The target is a four helix bundle protein from Sphingobacteriaceae: MRDFKKLEVWKKSHELNLFVYSNLLPKFPLSEHQDLLSQTKKAAFAISSNIVKGCGKFREVDFALYLEAALGAVYELEFCCLLSSDLAYFNSDEQLKTTQLLDEVKAMLIGIIRKINNKRSAGDKRFSLTGL

The starting antibody Fv, numbered sequentially along each chain, is: VH: QVQLTESGPGLVAPSQSLSITCTVSGFSLTGAAVHWVRQPPGKGLEWLVVIWSQGLTNYNSALKSRLSISKDNSKSQVFLKMNSLQTDDTAMYYCARIGRENYWGQGTTLTVSS VL: DIELTQSPATLSVTPGDSVSLSCRASQSVKDDLHWYQQKSHESPRLLIKYATQLESGIPSRFSGSGSGTDFTLSINSVETEDFGMYFCQQLSQLPYTFGGGTKLEIK

Modelled complex:
Amino acid sequence: MRDFKKLEVWKKSHELNLFVYSNLLPKFPLSEHQDLLSQTKKAAFAISSNIVKGCGKFREVDFALYLEAALGAVYELEFCCLLSSDLAYFNSDEQLKTTQLLDEVKAMLIGIIRKINNKRSAGDKRFSLTGL
Amino acid sequence: QVQLTESGPGLVAPSQSLSITCTVSGFSLTGAAVHWVRQPPGKGLEWLVVIWSQGLTNYNSALKSRLSISKDNSKSQVFLKMNSLQTDDTAMYYCARIGRENYWGQGTTLTVSS
Amino acid sequence: DIELTQSPATLSVTPGDSVSLSCRASQSVKDDLHWYQQKSHESPRLLIKYATQLESGIPSRFSGSGSGTDFTLSINSVETEDFGMYFCQQLSQLPYTFGGGTKLEIK
């Protein structure tokens, strides 16, 4: 049982979400509101949402599965931001800040997942999907 | 502080090749696309090509057989080549970021003349 | 390719007049249309992005309207520095074509 508000990875993901919602979403043209804006918003939200859901799990292996889902959402947000940067929706400072926050969350998630996997329960076989 | 600067040969004979360089500053080529646009004297603007941040390219189909674009991310340089030059390739050549963030170089003139 | 037709080709006005420039697309470009000003021997200057959004540092006498296929650039009370060429560009699909331009000149 975990309080998600005490996790550094959640705190950083919340900072990322505040930046996305406040600084990036307003930059999309109307033609993207049902498309790239929507995808970006959903990916950002899913990062924090999956960390929070994982905190409700009793088993560390189940926590790790939700952290892997959060990591998948980090990659999806990275893709959305790369595409947005190519279409020049964001300026250089916005791109730099987003990359910085994404990389910090990514590193924290990878670190926690690897730590859990290295300390696996006795006799439990690890999923090949976590080959990070 | 974003700047794009074109440099090229100025005068080229027909049937020869153009090579022009766009040098950028204030942003990284790994996180932005660069476009090329030309303008014949006294005429309109023609979009030529884009190179995307990760190296994919899209060409104006009318010119695709004669154009190639490449870049060196570490040097912050984008290279445009055009083969088999004709007199109607005489134009100002611009490199640009095009979108919500919009920045143009000052252009470089190419004259194709014997 | 999406063709952009600008009209009129030339517009002769006196400073202080209000004017409208037209750009028509051969198929819908949604709101993915930019307006540029170009003065002699200069690179294009963005005025309006995404049909209606005024670029930072552009005077408020410029405005854009329209969506889909019909777009208008309006200049309320033309000033002497406004004379020059005006181009529209669509960003809806490759190639990112330009209109043929409208020359705004002093009467």

All structures and binding outcomes here are computed predictions, with no measured affinities behind them.

In the first trial, is the antibody predicted to attach better after heavy Phe27Tyr/Gly99Tyr and light Tyr50Asn? Heavy Phe27 (CDR-H1) grazes target Ser92, heavy Gly99 (CDR-H3) grazes target Leu87 and Ala88, and light Tyr50 (CDR-L2) rests against target Pro29 and Tyr89.

No, it is predicted to attach far less well, and no reliable pose emerges. Crowding at heavy 99 or lost packing at light 50 could be responsible. The starting design remains the current lead.

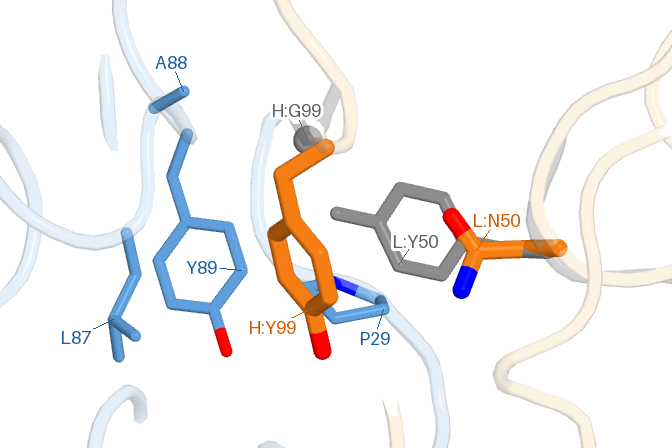
Heavy Gly99Tyr and light Tyr50Asn near target Pro29, Leu87, Ala88 and Tyr89, with old side chains gray, new ones orange and target residues blue. These views use one predicted model apiece and draw its polar contacts as dashes; some don't hold up in repeat predictions, and the text doesn't count them.

Imagine the current lead with only heavy Ser53His. This CDR-H2 serine hydrogen-bonds to target Asp86 through both backbone and side chain. How would predicted affinity compare?

It would be far lower, with no trustworthy pose. A bulky ring probably cannot reproduce the small hydroxyl's fit against the carboxylate.

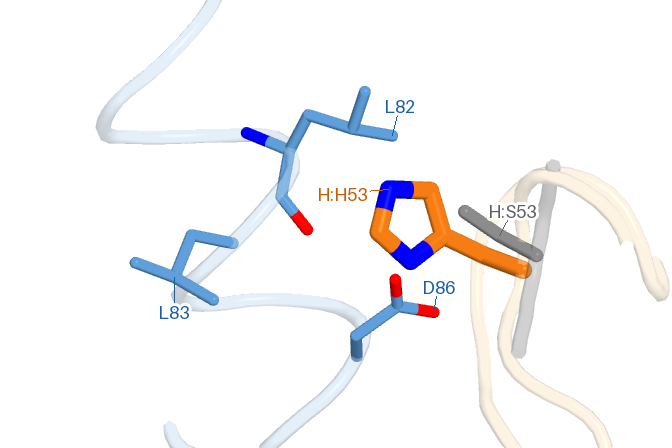
Heavy Ser53His, overlaid on the earlier pose, near target Leu82, Leu83 and Asp86.

Is the target expected to be bound less tightly after heavy Gly26Ser/Ser53Phe and light Tyr50Arg? Heavy Gly26 (CDR-H1) brushes target Ser92, while the serine and tyrosine hold target Asp86 and Pro29/Tyr89, respectively.

Yes, far less tightly in the prediction, which leaves the pose uncertain. Phenylalanine cannot hydrogen-bond through its side chain, but any of the three substitutions may contribute.

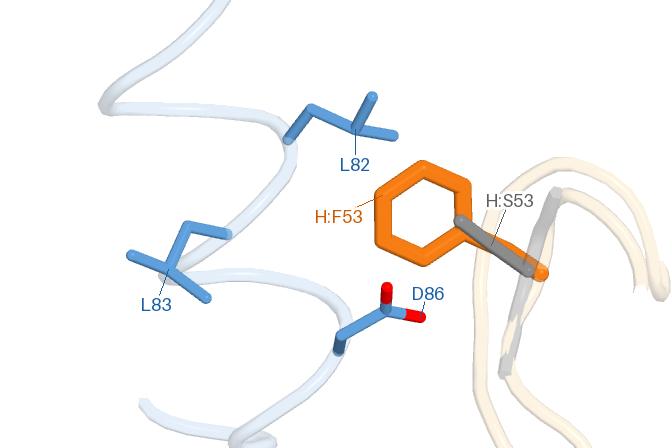
Heavy Ser53Phe, overlaid on the earlier pose, near target Leu82, Leu83 and Asp86.

Is light Tyr50Leu, which replaces the ring lying against target Pro29 and Tyr89, likely to harm binding?

Yes, it is predicted to be very harmful, and no dependable pose is found. Hydrophobicity alone seems insufficient here, since leucine lacks both tyrosine's flat ring and its hydroxyl.

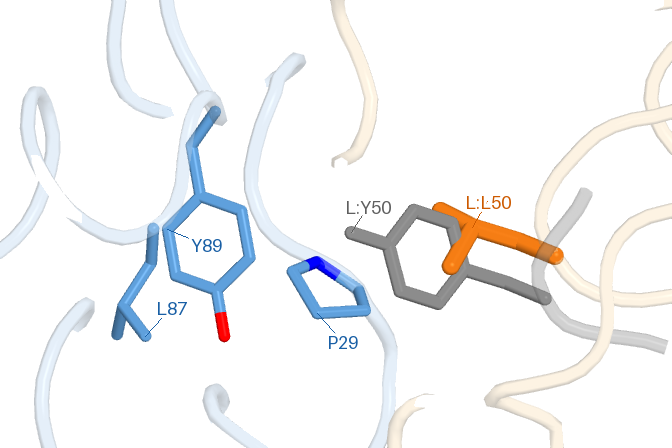
Light Tyr50Leu near target Pro29, Leu87 and Tyr89.

Do heavy Phe27Tyr/Arg100Glu and light Tyr50Met make a better or a worse predicted binder? Heavy Arg100 (CDR-H3) lies against target Lys27 and Tyr89 and shares a backbone hydrogen bond with target Ala88. The phenylalanine skims target Ser92, and the tyrosine covers target Pro29 and Tyr89.

The prediction is a much worse binder with no settled pose. Losing light Tyr50 might suffice, so the charge reversal cannot be judged separately.

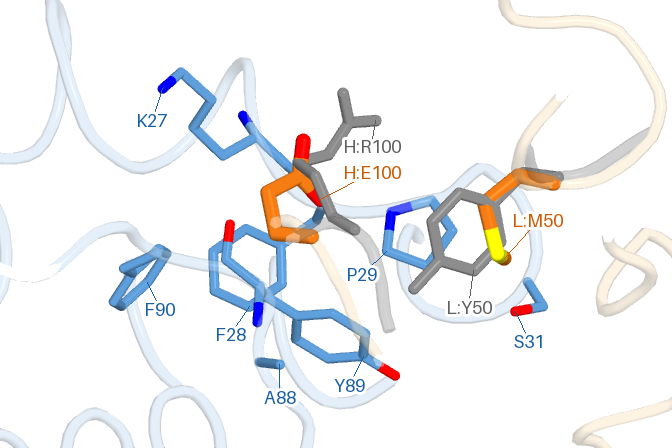
Heavy Arg100Glu and light Tyr50Met, overlaid on the earlier pose, near target Lys27, Pro29, Ser31 and Tyr89.

Is heavy Arg100Gln, at the position touching target Lys27, Ala88 and Tyr89, expected to enhance or reduce affinity?

It is expected to reduce it sharply, with no credible pose. Glutamine's polar amide may be a poor substitute for arginine's hydrocarbon stem against target Tyr89.

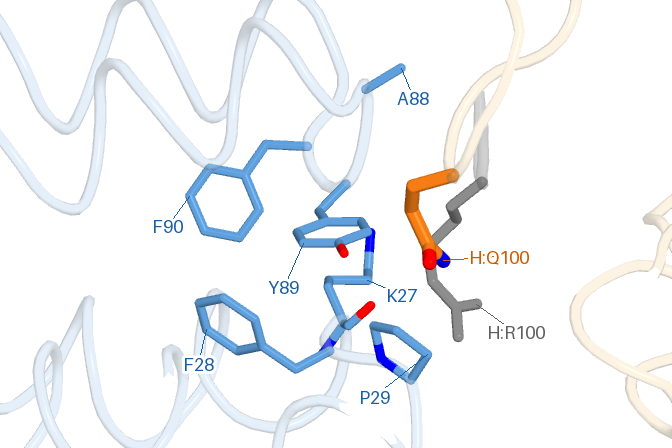
Heavy Arg100Gln, overlaid on the earlier pose, near target Lys27, Ala88 and Tyr89.

Does the modelled antibody attach better after heavy Arg97Phe? This arginine, at the base of CDR-H3, only brushes target Ser85, Ala88, Phe90 and Ser92.

No, predicted attachment is far weaker and the pose unreliable. Such faint contacts hardly explain this, though the arginine may support the loop's shape.

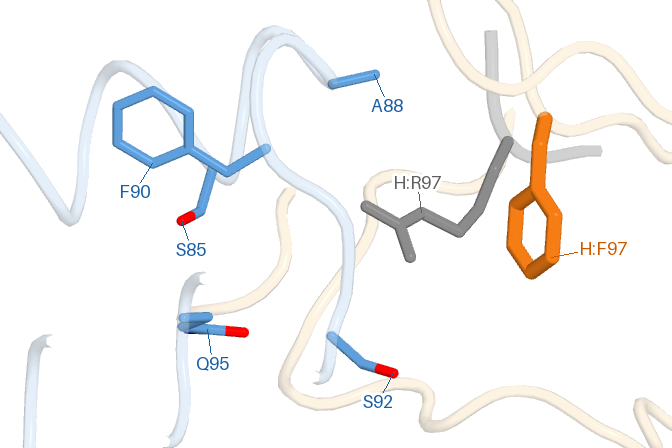
Heavy Arg97Phe near target Ser85, Ala88, Phe90 and Ser92.

Suppose the only change is heavy Glu101His. This CDR-H3 glutamate bonds backbone to backbone with target Ala88 and leans on target Asn91. How would computed affinity compare?

It would be higher. Histidine keeps both contacts and adds packing against target Phe90, suggesting that this spot prefers a less charged side chain. This variant becomes the current lead.

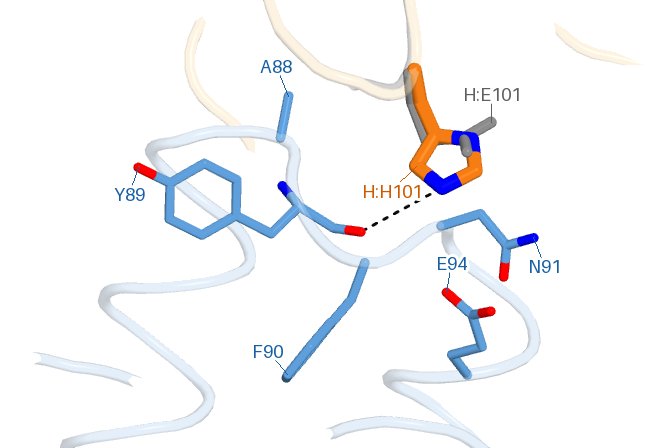
Heavy Glu101His near target Ala88, Phe90, Asn91 and Glu94.

Will predicted binding be looser after heavy Arg100Leu/His101Val and light Asp32Gly? Both heavy residues bond to the backbone of target Ala88. The arginine also touches target Tyr89 and Lys27, now hydrogen-bonding to the lysine's backbone, and the histidine touches target Phe90 and Asn91. Light Asp32 (CDR-L1) hydrogen-bonds to target Ser31.

No, it is predicted to be tighter, and all three substitutions carry forward. Both bonds to target Ala88 survive. Heavy Leu100 keeps target Tyr89 but releases Lys27, heavy Val101 packs against target Ala88, Phe90 and Asn91, and light Gly32 makes no lasting contact. Nonpolar packing may outweigh the lost hydrogen bonds, though no substitution can be credited alone.

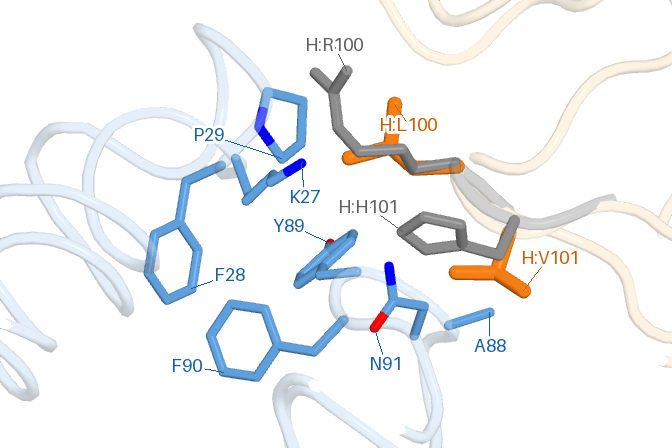
Heavy Arg100Leu/His101Val near target Lys27, Ala88, Tyr89, Phe90 and Asn91.

Is heavy Phe27Tyr/Ser53Ala/Ile98Val likely to be harmful? Heavy Phe27 grazes target Ser92, heavy Ser53 bonds twice to target Asp86, and heavy Ile98 (CDR-H3) grazes target Leu87 and Ala88.

Yes, predicted binding suffers greatly. The faint contacts persist, but heavy Ala53 keeps only the backbone bond, and heavy Gln54 leaves target Leu82. New hydrogen bonds from heavy Gly31 to target Ser85 and heavy Arg97 to target Phe90 do not compensate. The missing hydroxyl is the likeliest cause, although it is not isolated.

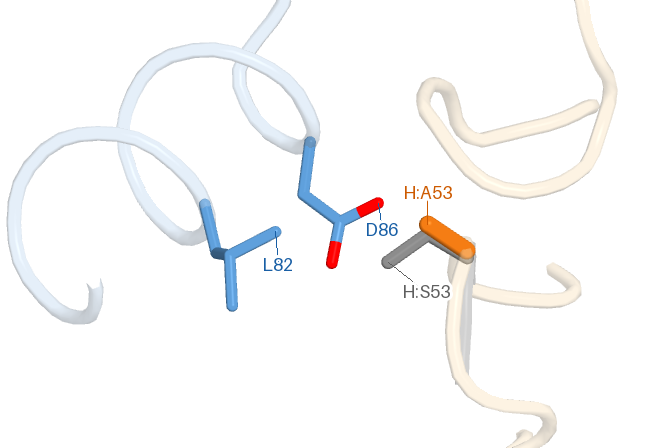
Heavy Ser53Ala near target Leu82 and Asp86.

Does heavy Phe27Pro, replacing a residue that just reaches target Ser92, give a better or a worse binder in the model?

The prediction is a worse one. Proline gains a backbone hydrogen bond to target Ser92 and heavy Arg97 settles against target Ala88, but heavy Gly31 loses its backbone bond to target Gln95. Proline may reshape CDR-H1 at a net cost.

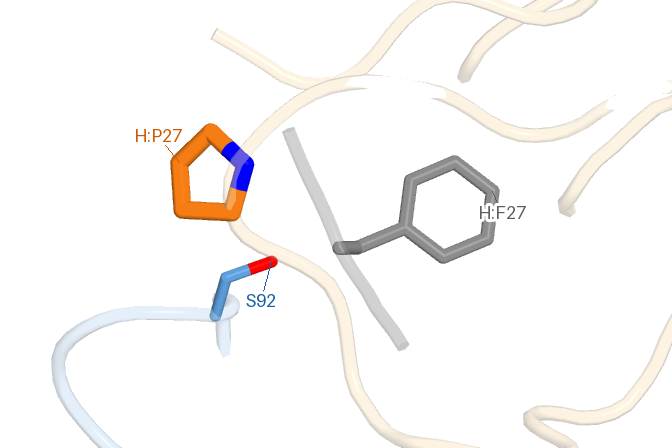
Heavy Phe27Pro near target Ser92.

Is light Tyr50Phe expected to enhance or reduce affinity? In the current lead, this tyrosine sits against target Pro29.

It is expected to reduce it greatly. Phenylalanine still packs against the proline, so the contacts do not explain the loss, but the hydroxyl appears to matter.

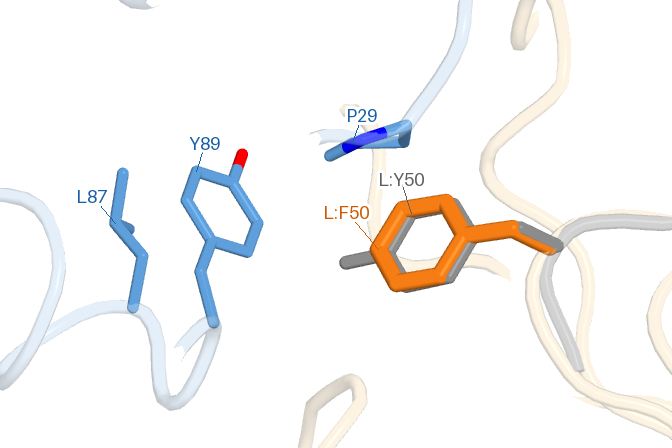
Light Tyr50Phe near target Pro29, Leu87 and Tyr89.

Is attachment predicted to improve after heavy Gly31Tyr/Ile98Leu/Leu100Val? The backbone of heavy Gly31 (CDR-H1) bonds to target Gln95, heavy Ile98 skims target Leu87 and Ala88, and heavy Leu100 holds target Ala88 and Tyr89.

Yes, it is predicted to attach better and becomes the current lead. Heavy Tyr31 trades the hydrogen bond for packing against target Gln95, while the other two positions keep their contacts. The ring's added surface may help, but the three effects cannot be separated.

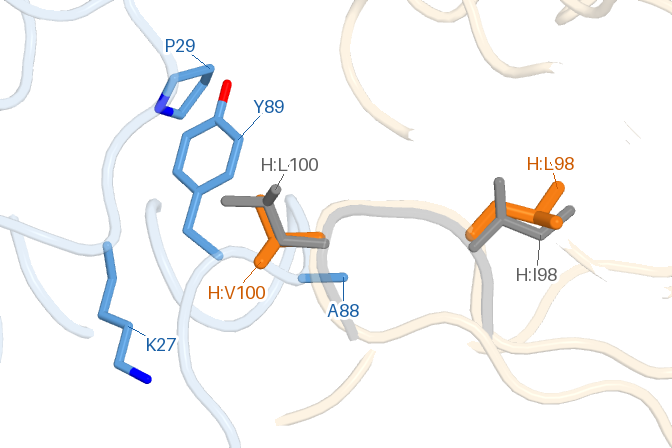
Heavy Ile98Leu/Leu100Val near target Lys27, Pro29, Ala88 and Tyr89.

Picture the current lead with only heavy Gly26Tyr, at a position whose backbone now hydrogen-bonds to target Ser92. How would predicted affinity compare?

It would be roughly unchanged, so the current lead stays. The backbone bond persists, and the ring apparently finds nothing to grip.

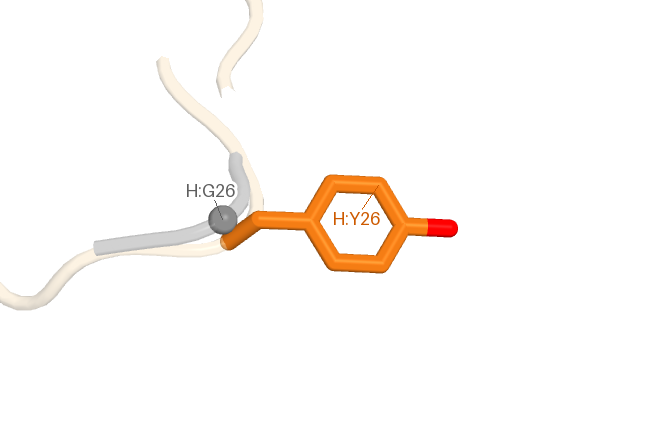
Heavy Gly26Tyr, with no target residue close enough to be drawn.

Is the target predicted to be held less tightly after heavy Ser53Asp/Gly99His and light Tyr50Arg? The serine bonds to target Asp86, the glycine grazes target Leu87 and Ala88, and the tyrosine rests on target Pro29.

Yes, far less tightly by prediction, with no convincing pose. The new aspartate probably repels target Asp86, though the other substitutions could also be responsible.

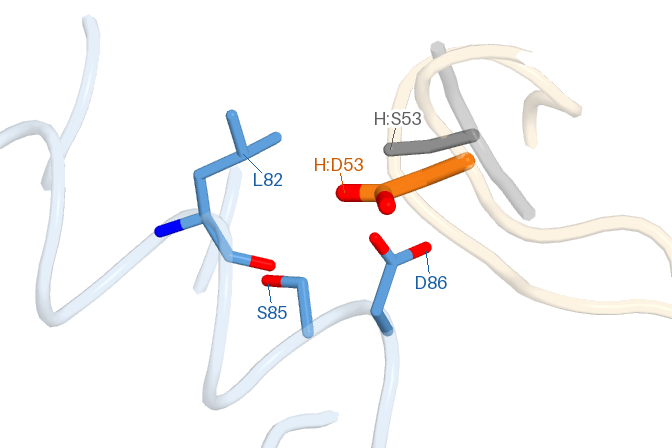
Heavy Ser53Asp, overlaid on the earlier pose, near target Leu82, Ser85 and Asp86.

The best design carries heavy Gly31Tyr/Ile98Leu/Arg100Val/Glu101Val and light Asp32Gly. It has a confidently modelled interface and is predicted to bind far better than the start: VH: QVQLTESGPGLVAPSQSLSITCTVSGFSLTYAAVHWVRQPPGKGLEWLVVIWSQGLTNYNSALKSRLSISKDNSKSQVFLKMNSLQTDDTAMYYCARLGVVNYWGQGTTLTVSS VL: DIELTQSPATLSVTPGDSVSLSCRASQSVKDGLHWYQQKSHESPRLLIKYATQLESGIPSRFSGSGSGTDFTLSINSVETEDFGMYFCQQLSQLPYTFGGGTKLEIK

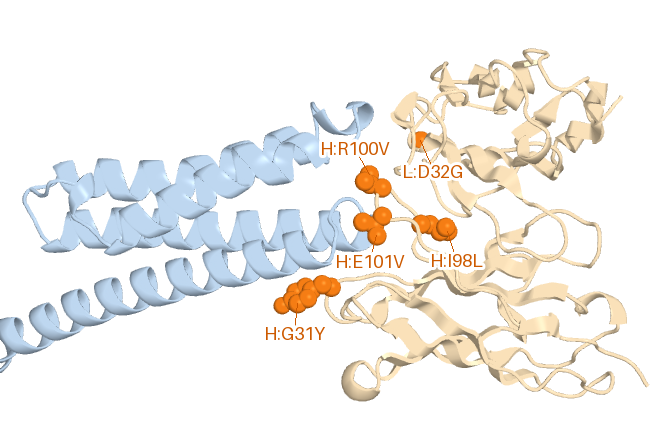
The final complex, with the target pale blue, the binder pale orange and side chains that differ from the start as orange spheres.

On the target's helices, the predictions favor a small hydrogen-bonding side chain facing Asp86, supplied by heavy Ser53. Around it, heavy Ala33 and Trp52 pack against target Asp86, the tryptophan also reaches target Leu87, and heavy Gln54 covers target Leu82. Heavy Tyr31 can lie against target Gln95.

Along the target loop from Ala88 to Asn91, they favor compact nonpolar residues at heavy 100 and 101 that preserve the backbone bonds to target Ala88. Target Pro29 is best met by light Tyr50, hydroxyl included, while light Lys30 and Asp31 engage target Ser31. The predictions argue against replacing heavy Ser53 or light Tyr50, and against proline at heavy 27, phenylalanine at heavy 97 and glutamine at heavy 100. Bulk at heavy 99 is suspect but appears only alongside other substitutions.